The target is the morphology and auto-aggregation control protein from Enterobacterales.

Target sequence: MDIKQLIYLCNLERERHFGRAAEASFVSQPTLSMRLKNLEKELGVSLINRGNHFGGFTAEGERVLGVGA

Starting minibinder sequence: EEEEEEEEEIEEVIRRAIKFVKKEGRGIFRRLPPSPPPGSISEETWSIIDEAASKVDSKEDKIIIKLAYLLFLKKRKKQ

The two are predicted to dock like this:
Amino acid sequence: MDIKQLIYLCNLERERHFGRAAEASFVSQPTLSMRLKNLEKELGVSLINRGNHFGGFTAEGERVLGVGA
Amino acid sequence: EEEEEEEEEIEEVIRRAIKFVKKEGRGIFRRLPPSPPPGSISEETWSIIDEAASKVDSKEDKIIIKLAYLLFLKKRKKQ
């Protein structure tokens, strides 16, 4: 668990686009996606809906980020 | 100790949020449900997490506190 995963999550919430969040985080999009997936695995919850493109956050993701509430 | 860029600043915010959670966690841990979260967090657990996060104003601090609680819950289950 590290601080970079939090940075990536915050950047995704701000940009609401995987590619732009990856650019803001100074990593490739596959790396961003992988690291966020690892964060979700470590937490034991899903935070991000990965349907078509960026599909928003799950209910858990919204509670963490304080969106939708 | 040396000062660094954004990354160090965020790391320090995480440390302070964890310290805050541990300070407040004495009372909050007694209110946390005993059942571990199998992949979704109960509303009761979320209410406790949200209450702790409400004590800070920064959106980033709130996120860090909530993630720290989720990690703590995961560690309890793991041991």

All structures and binding outcomes here are computed, not measured.

## Mutant 1

For the binder carrying p.Glu43Pro, p.Lys66Glu, p.Leu70Lys and p.Leu71Val, predicted association is strongly disfavored relative to the starting design. Originally, binder Glu43 forms a salt bridge with target Arg63, Lys66 hydrogen-bonds to that arginine's backbone, and both leucines lie by target Leu43. The mutant cannot be placed reliably, so disruption of these contacts is only an inference.

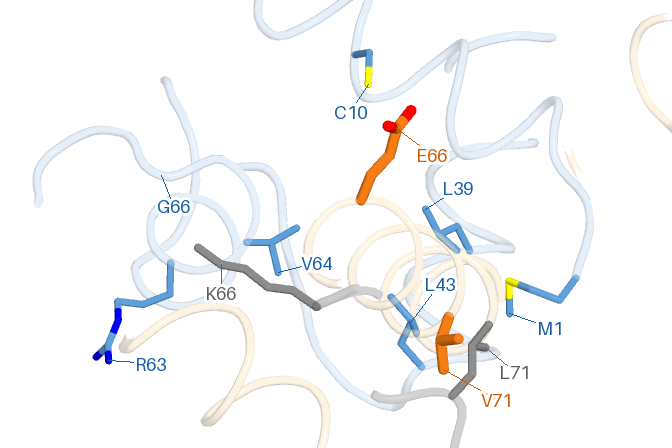
Binder p.Leu71Val and p.Lys66Glu near target Met1, Leu43 and Arg63, with old side chains gray, new ones orange and target residues blue. Dashes in these pictures mark polar contacts in a single prediction; only those that persist from model to model count as bonds in the text.

## Mutant 2

The predicted effect of p.Glu43Asp, p.Glu60Asp, p.Leu70Gln and p.Lys74Arg on binding is very unfavorable, and no dependable complex emerges. Every charge is conserved, so shape or polarity may matter: the shorter Asp43 might miss target Arg63, while Gln70 brings an amide toward the target's nonpolar Leu43 and Val64.

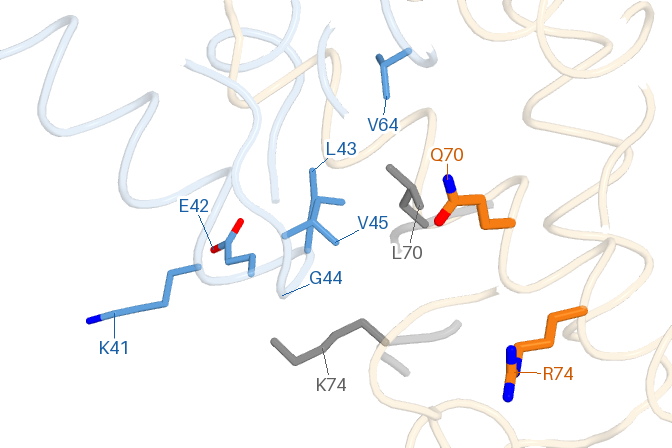
Binder p.Lys74Arg and p.Leu70Gln near target Glu42, Leu43 and Val64.

## Mutant 3

Together, p.Gly39Asn, p.Ile63Met and p.Lys74Glu probably make no real difference to predicted affinity. In binder helix 3, Met63 keeps target Val64 and Leu65 and also reaches Leu6 and Cys10. Glu74 gives up the lysine's hydrogen bonds to the backbone of target Lys41 and Glu42, resting instead against Leu43 and Gly44. Binder loop residue Asn39 makes no lasting contact. Gains and losses may cancel, and the starting design stays the running best.

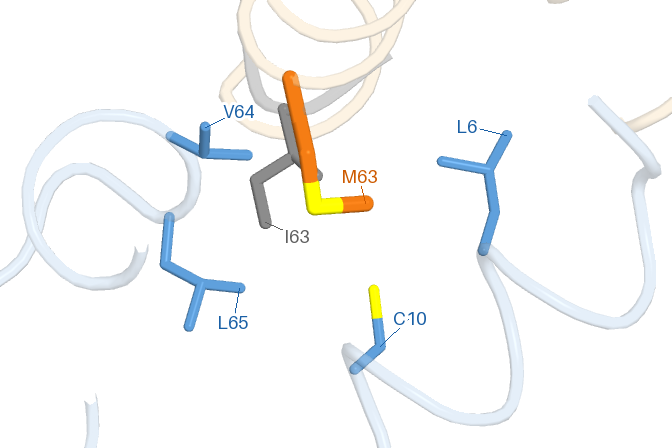
Binder p.Ile63Met near target Leu6, Cys10, Val64 and Leu65.

## Mutant 4

With p.Glu43Arg, p.Leu70Asn and p.Lys74Tyr, the binder's modelled hold on the target is much looser. The binding geometry is uncertain, but Arg43 would face target Arg63 with a like charge where a salt bridge had been. Binder position 70 again loses its hydrophobic side chain.

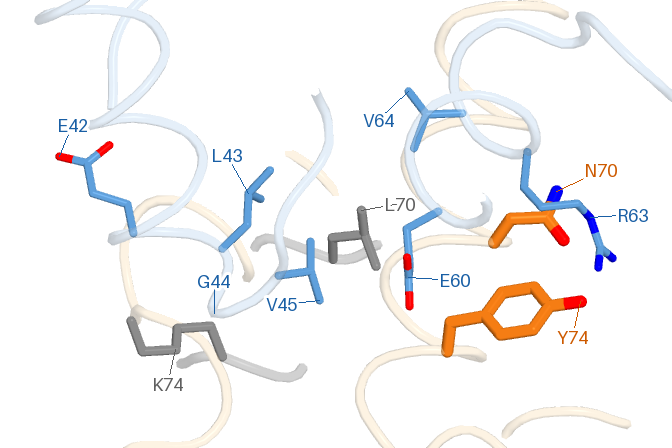
Binder p.Lys74Tyr and p.Leu70Asn near target Glu42, Leu43 and Val64.

## Mutant 5

For the binder carrying p.Ser47Asp, p.Leu70His and p.Leu71Val, computed association is heavily disfavored, with no trustworthy placement. In the running best, Ser47 only grazes target Arg63, and Leu70 only grazes Leu43 and Val64, whereas Leu71 sits against target Met1 and Leu43. Replacing both leucines plausibly erodes a hydrophobic face of helix 3.

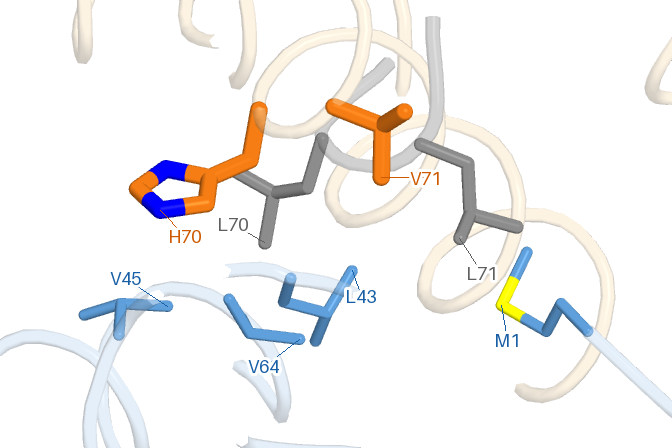
Binder p.Leu71Val and p.Leu70His near target Met1, Leu43 and Val64.

## Mutant 6

For p.Lys59Asn, p.Lys66Arg, p.Leu70Gly and p.Lys74Glu, the binding prediction is very unfavorable. New contacts cannot be assigned, but Asn59 lacks the charge that paired with target Glu13, and Gly70 may destabilize helix 3. Binder Glu74, tolerated in mutant 3, is a less likely cause.

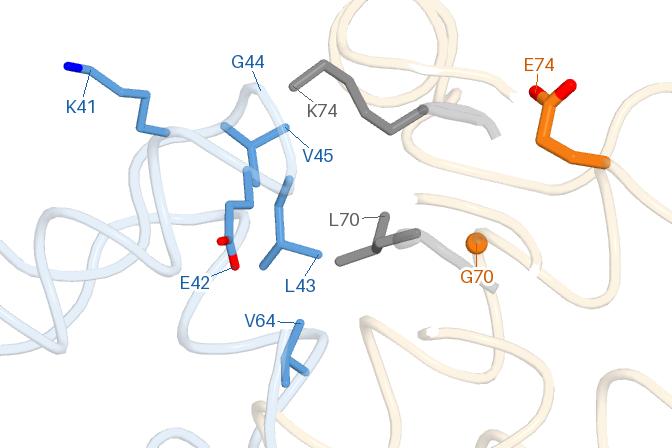
Binder p.Lys74Glu and p.Leu70Gly near target Lys41, Glu42 and Leu43.

## Mutant 7

The combination of p.Ile41Gln, p.Glu43Arg, p.Glu60Gln and p.Leu71Pro reads as a probable loss in predicted affinity. The model settles on no clear arrangement. Binder Ile41 originally covers target Val45 from a loop, a role less suited to polar glutamine. Arg43 could also repel target Arg63, and Pro71 could kink helix 3. The starting design remains the running best.

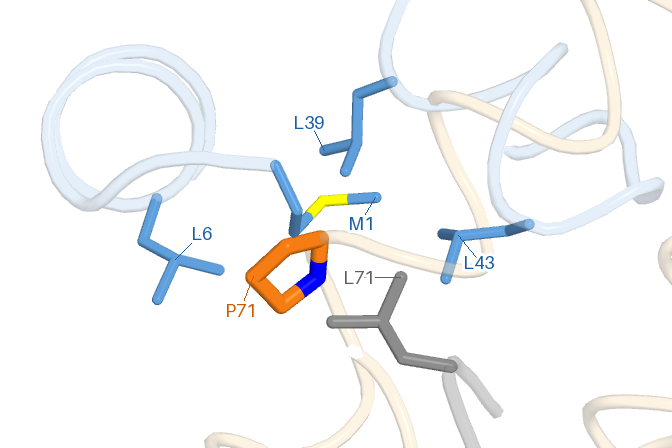
Binder p.Leu71Pro near target Met1, Leu6, Leu39 and Leu43.

## Mutant 8

With p.Ile10Ala, p.Ile14Met and p.Ala68Leu, the predicted hold is tighter. In helix 1, the smaller Ala10 still meets target Ile7, while Met14 keeps target Ile3 and trades Leu6 for Met1. From helix 3, Leu68 also reaches target Met1, which alanine did not. Enclosing that methionine from two helices may explain the gain, though no mutation is tested alone. This becomes the running best.

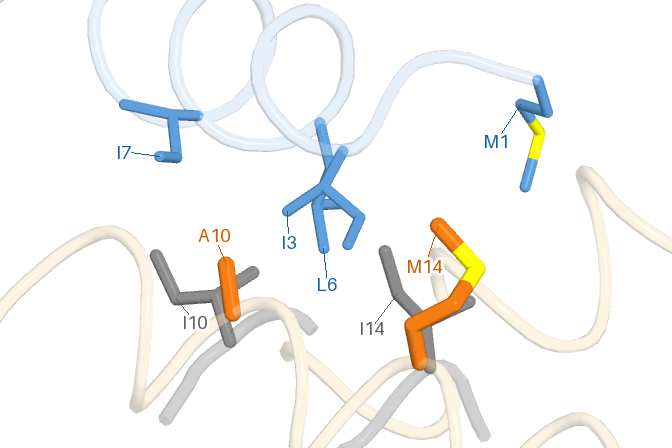
Binder p.Ile14Met and p.Ile10Ala near target Met1, Ile3, Leu6 and Ile7.

## Mutant 9

With p.Glu1Met, p.Glu6Gln, p.Ser58Asn and p.Lys59Arg added, predicted association is favored over the running best. Where Glu6 merely skimmed target Ile7, Gln6 lies against Ile7 and Phe26 and hydrogen-bonds to the Ala24 backbone, plausibly because an amide can donate a hydrogen bond and a carboxylate cannot. Arg59 preserves the salt bridge to target Glu13 and adds a bond to the Leu65 backbone. Binder Met1 and Asn58 make little or no contact. All four mutations are carried forward.

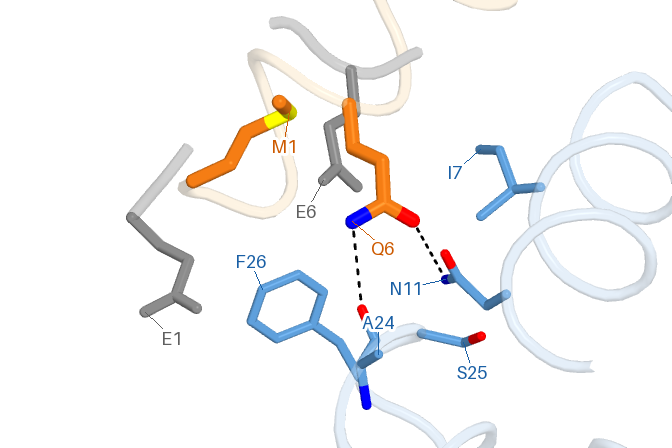
Binder p.Glu6Gln and p.Glu1Met near target Ile7, Ala24 and Phe26.

## Mutant 10

The computed effect of p.Glu7Gln, p.Glu43Gly, p.Ile64Pro and p.Lys66Glu on binding is strongly unfavorable. Without a credible complex, the causes are inferred. The binder loses acids that paired with target Lys4 and Arg63, and proline interrupts helix 3 where Ile64 met target Leu6.

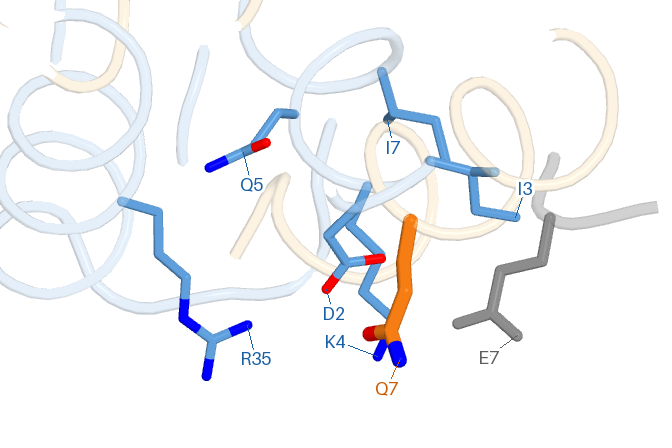
Binder p.Glu7Gln near target Ile3, Lys4 and Ile7.

## Mutant 11

Together, p.Glu3Asp, p.Trp46Arg, p.Glu60Gln and p.Lys74Arg probably bring a large loss in predicted affinity. Trp46, in binder helix 2, spans target Glu60, Arg63 and Val64. Arginine there pairs with target Glu60, but abandons Val64 and puts positive charge beside Arg63, a likely poor exchange. Binder Asp3 also loses most of the contact with target Phe26, while Gln60 and Arg74 behave like their predecessors.

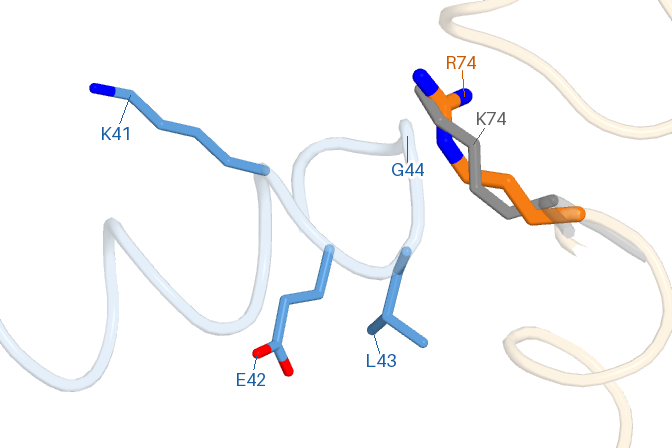
Binder p.Lys74Arg near target Lys41, Glu42, Leu43 and Gly44.

## Mutant 12

With p.Glu2Ser, p.Glu12Gly, p.Arg59Phe and p.Ile64Ala, the modelled hold is tighter. Phe59 replaces the arginine's salt bridge and backbone bond with packing against target Glu13, and Ala64 still meets target Leu6. Ser2 and Gly12 remain peripheral. Elsewhere, binder Glu3 pairs with target Lys4 and Met14 gains Leu6, while binder Ala10 and Ile63 lose target Ile3 and Val64, respectively. These mixed contacts do not clearly explain the gain. The mutant becomes the running best.

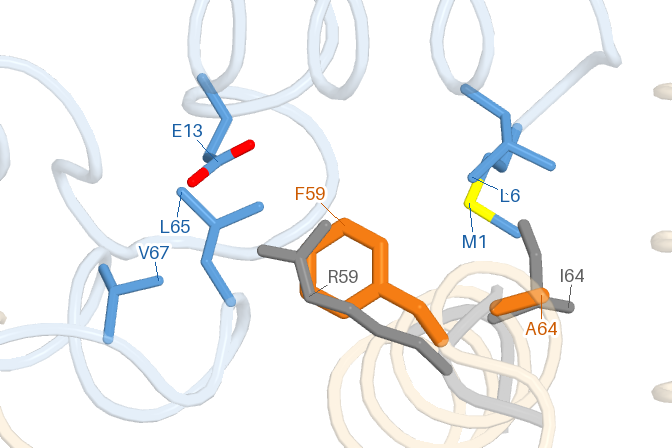
Binder p.Arg59Phe and p.Ile64Ala near target Leu6, Glu13 and Leu65.

## Mutant 13

For the binder carrying p.Glu3Arg and p.Leu67Tyr, predicted association is strongly disfavored, and the bound geometry is unresolved. Arg3 reverses a charge that paired with target Lys4. Binder Leu67 fits against target Met1 and Val64, a nonpolar site that may not accept tyrosine's bulk and hydroxyl. Either mutation could be responsible.

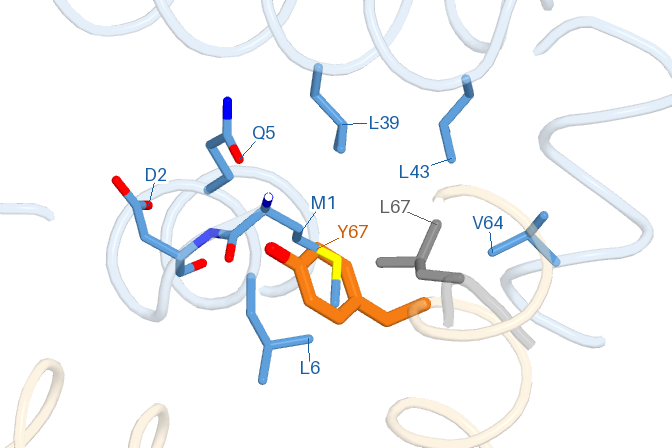
Binder p.Leu67Tyr near target Met1, Leu43 and Val64.

## Mutant 14

For p.Gln6Glu, p.Gly12Glu, p.Met14Arg and p.Leu68Ala, the binding prediction is very unfavorable. Glu6 retains target Ile7 but loses Phe26 and the hydrogen bonds to Asn11 and Ala24. Arg14 keeps only target Ile3, Ala68 no longer reaches target Met1, and Glu12 stays off the interface. Contacts gained elsewhere apparently cannot compensate, consistent with the explanations for mutants 8 and 9.

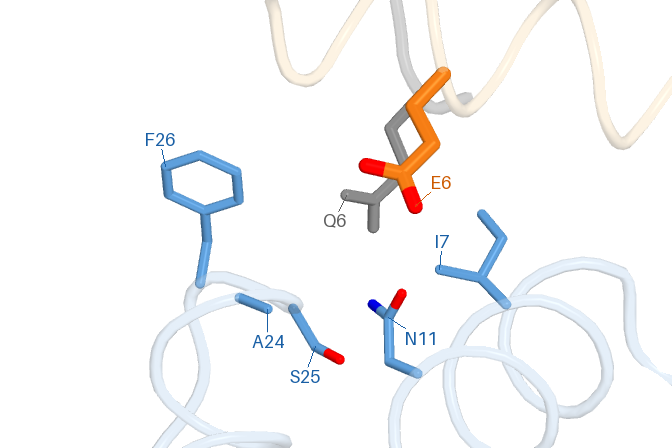
Binder p.Gln6Glu near target Ile7, Asn11, Ala24 and Phe26.

## Mutant 15

The pair p.Glu60Gln and p.Asp61Glu reads as a probable gain in predicted affinity. In helix 3, Gln60 settles against target Leu6 and Cys10, which glutamate only brushed. Glu61 has no stable target contact, and binder Val13 loses target Leu6. A neutral amide is presumably easier to bury here, although Gln60 also appears in mutants 7 and 11, where other mutations may mask any benefit. Both mutations are carried forward.

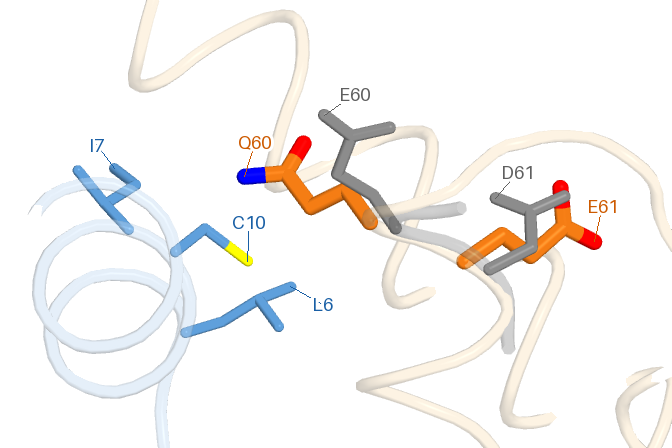
Binder p.Glu60Gln and p.Asp61Glu near target Leu6, Ile7 and Cys10.

## Mutant 16

With p.Glu7Tyr, p.Trp46Phe, p.Gln60Arg and p.Leu67Lys, the expected hold is much looser. Tyr7 forfeits the salt bridge to target Lys4, and Arg60 leaves target Leu6 and approaches the like-charged Arg14. Lys67 loses target Leu43 and Val64, carrying a charge toward nonpolar Met1 and Leu39. Phe46 keeps the tryptophan's partners, so the other mutations are likelier causes.

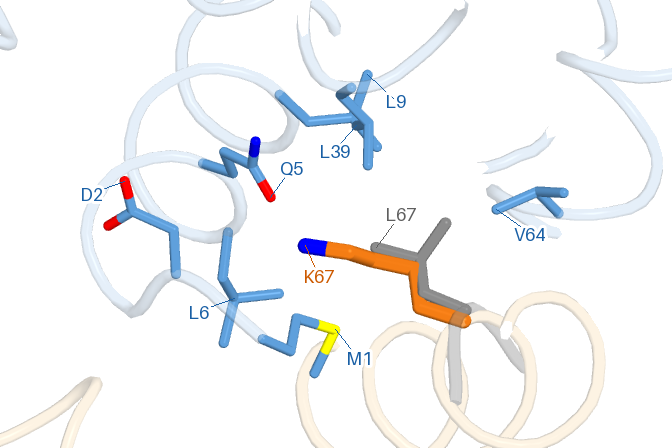
Binder p.Leu67Lys near target Met1, Leu39 and Val64.

## Final design and target preferences

Mutant 15 is the overall best, accumulating the mutations of mutants 8, 9, 12 and 15, with Phe59 superseding Arg59. Its predicted binding is far better than the starting design's, and its interface is modelled with confidence.

Final sequence: MSEEEQEEEAEGVMRRAIKFVKKEGRGIFRRLPPSPPPGSISEETWSIIDEAASKVDNFQEKIAIKLLYLLFLKKRKKQ

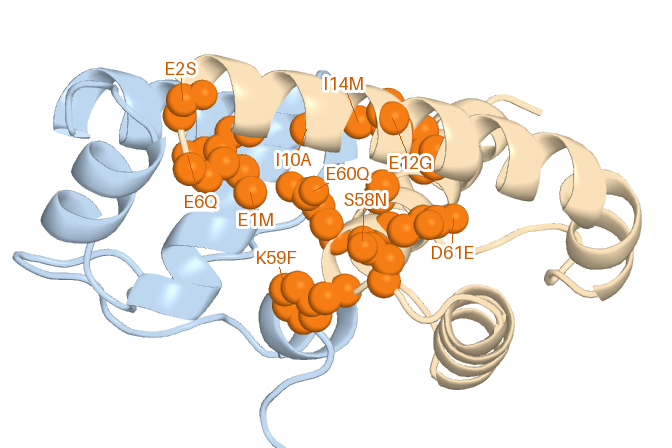
The final complex, with the target pale blue, the binder pale orange and side chains that differ from the start as orange spheres.

The predictions favor a binder that covers target Met1, Ile3, Leu6, Leu43 and Val64 with aliphatic side chains, here Met14, Leu67, Leu68 and Leu71, supported by aromatic Trp46. They favor neutral amides at binder positions 6 and 60, and acids at 7, 43 and 50 to pair with target Lys4 and Arg63. Binder Lys66 supplies backbone hydrogen bonds, alanine suffices at 10 and 64, and 59 needs no charge.

The predictions disfavor proline in helix 3, charged or bulky polar residues on the hydrophobic patch, and positive charge near target Lys4, Arg14 or Arg63. Binder Leu70 also seems worth keeping, since every mutant replacing it fares far worse. Because mutations always come in groups, each single-position preference remains an inference.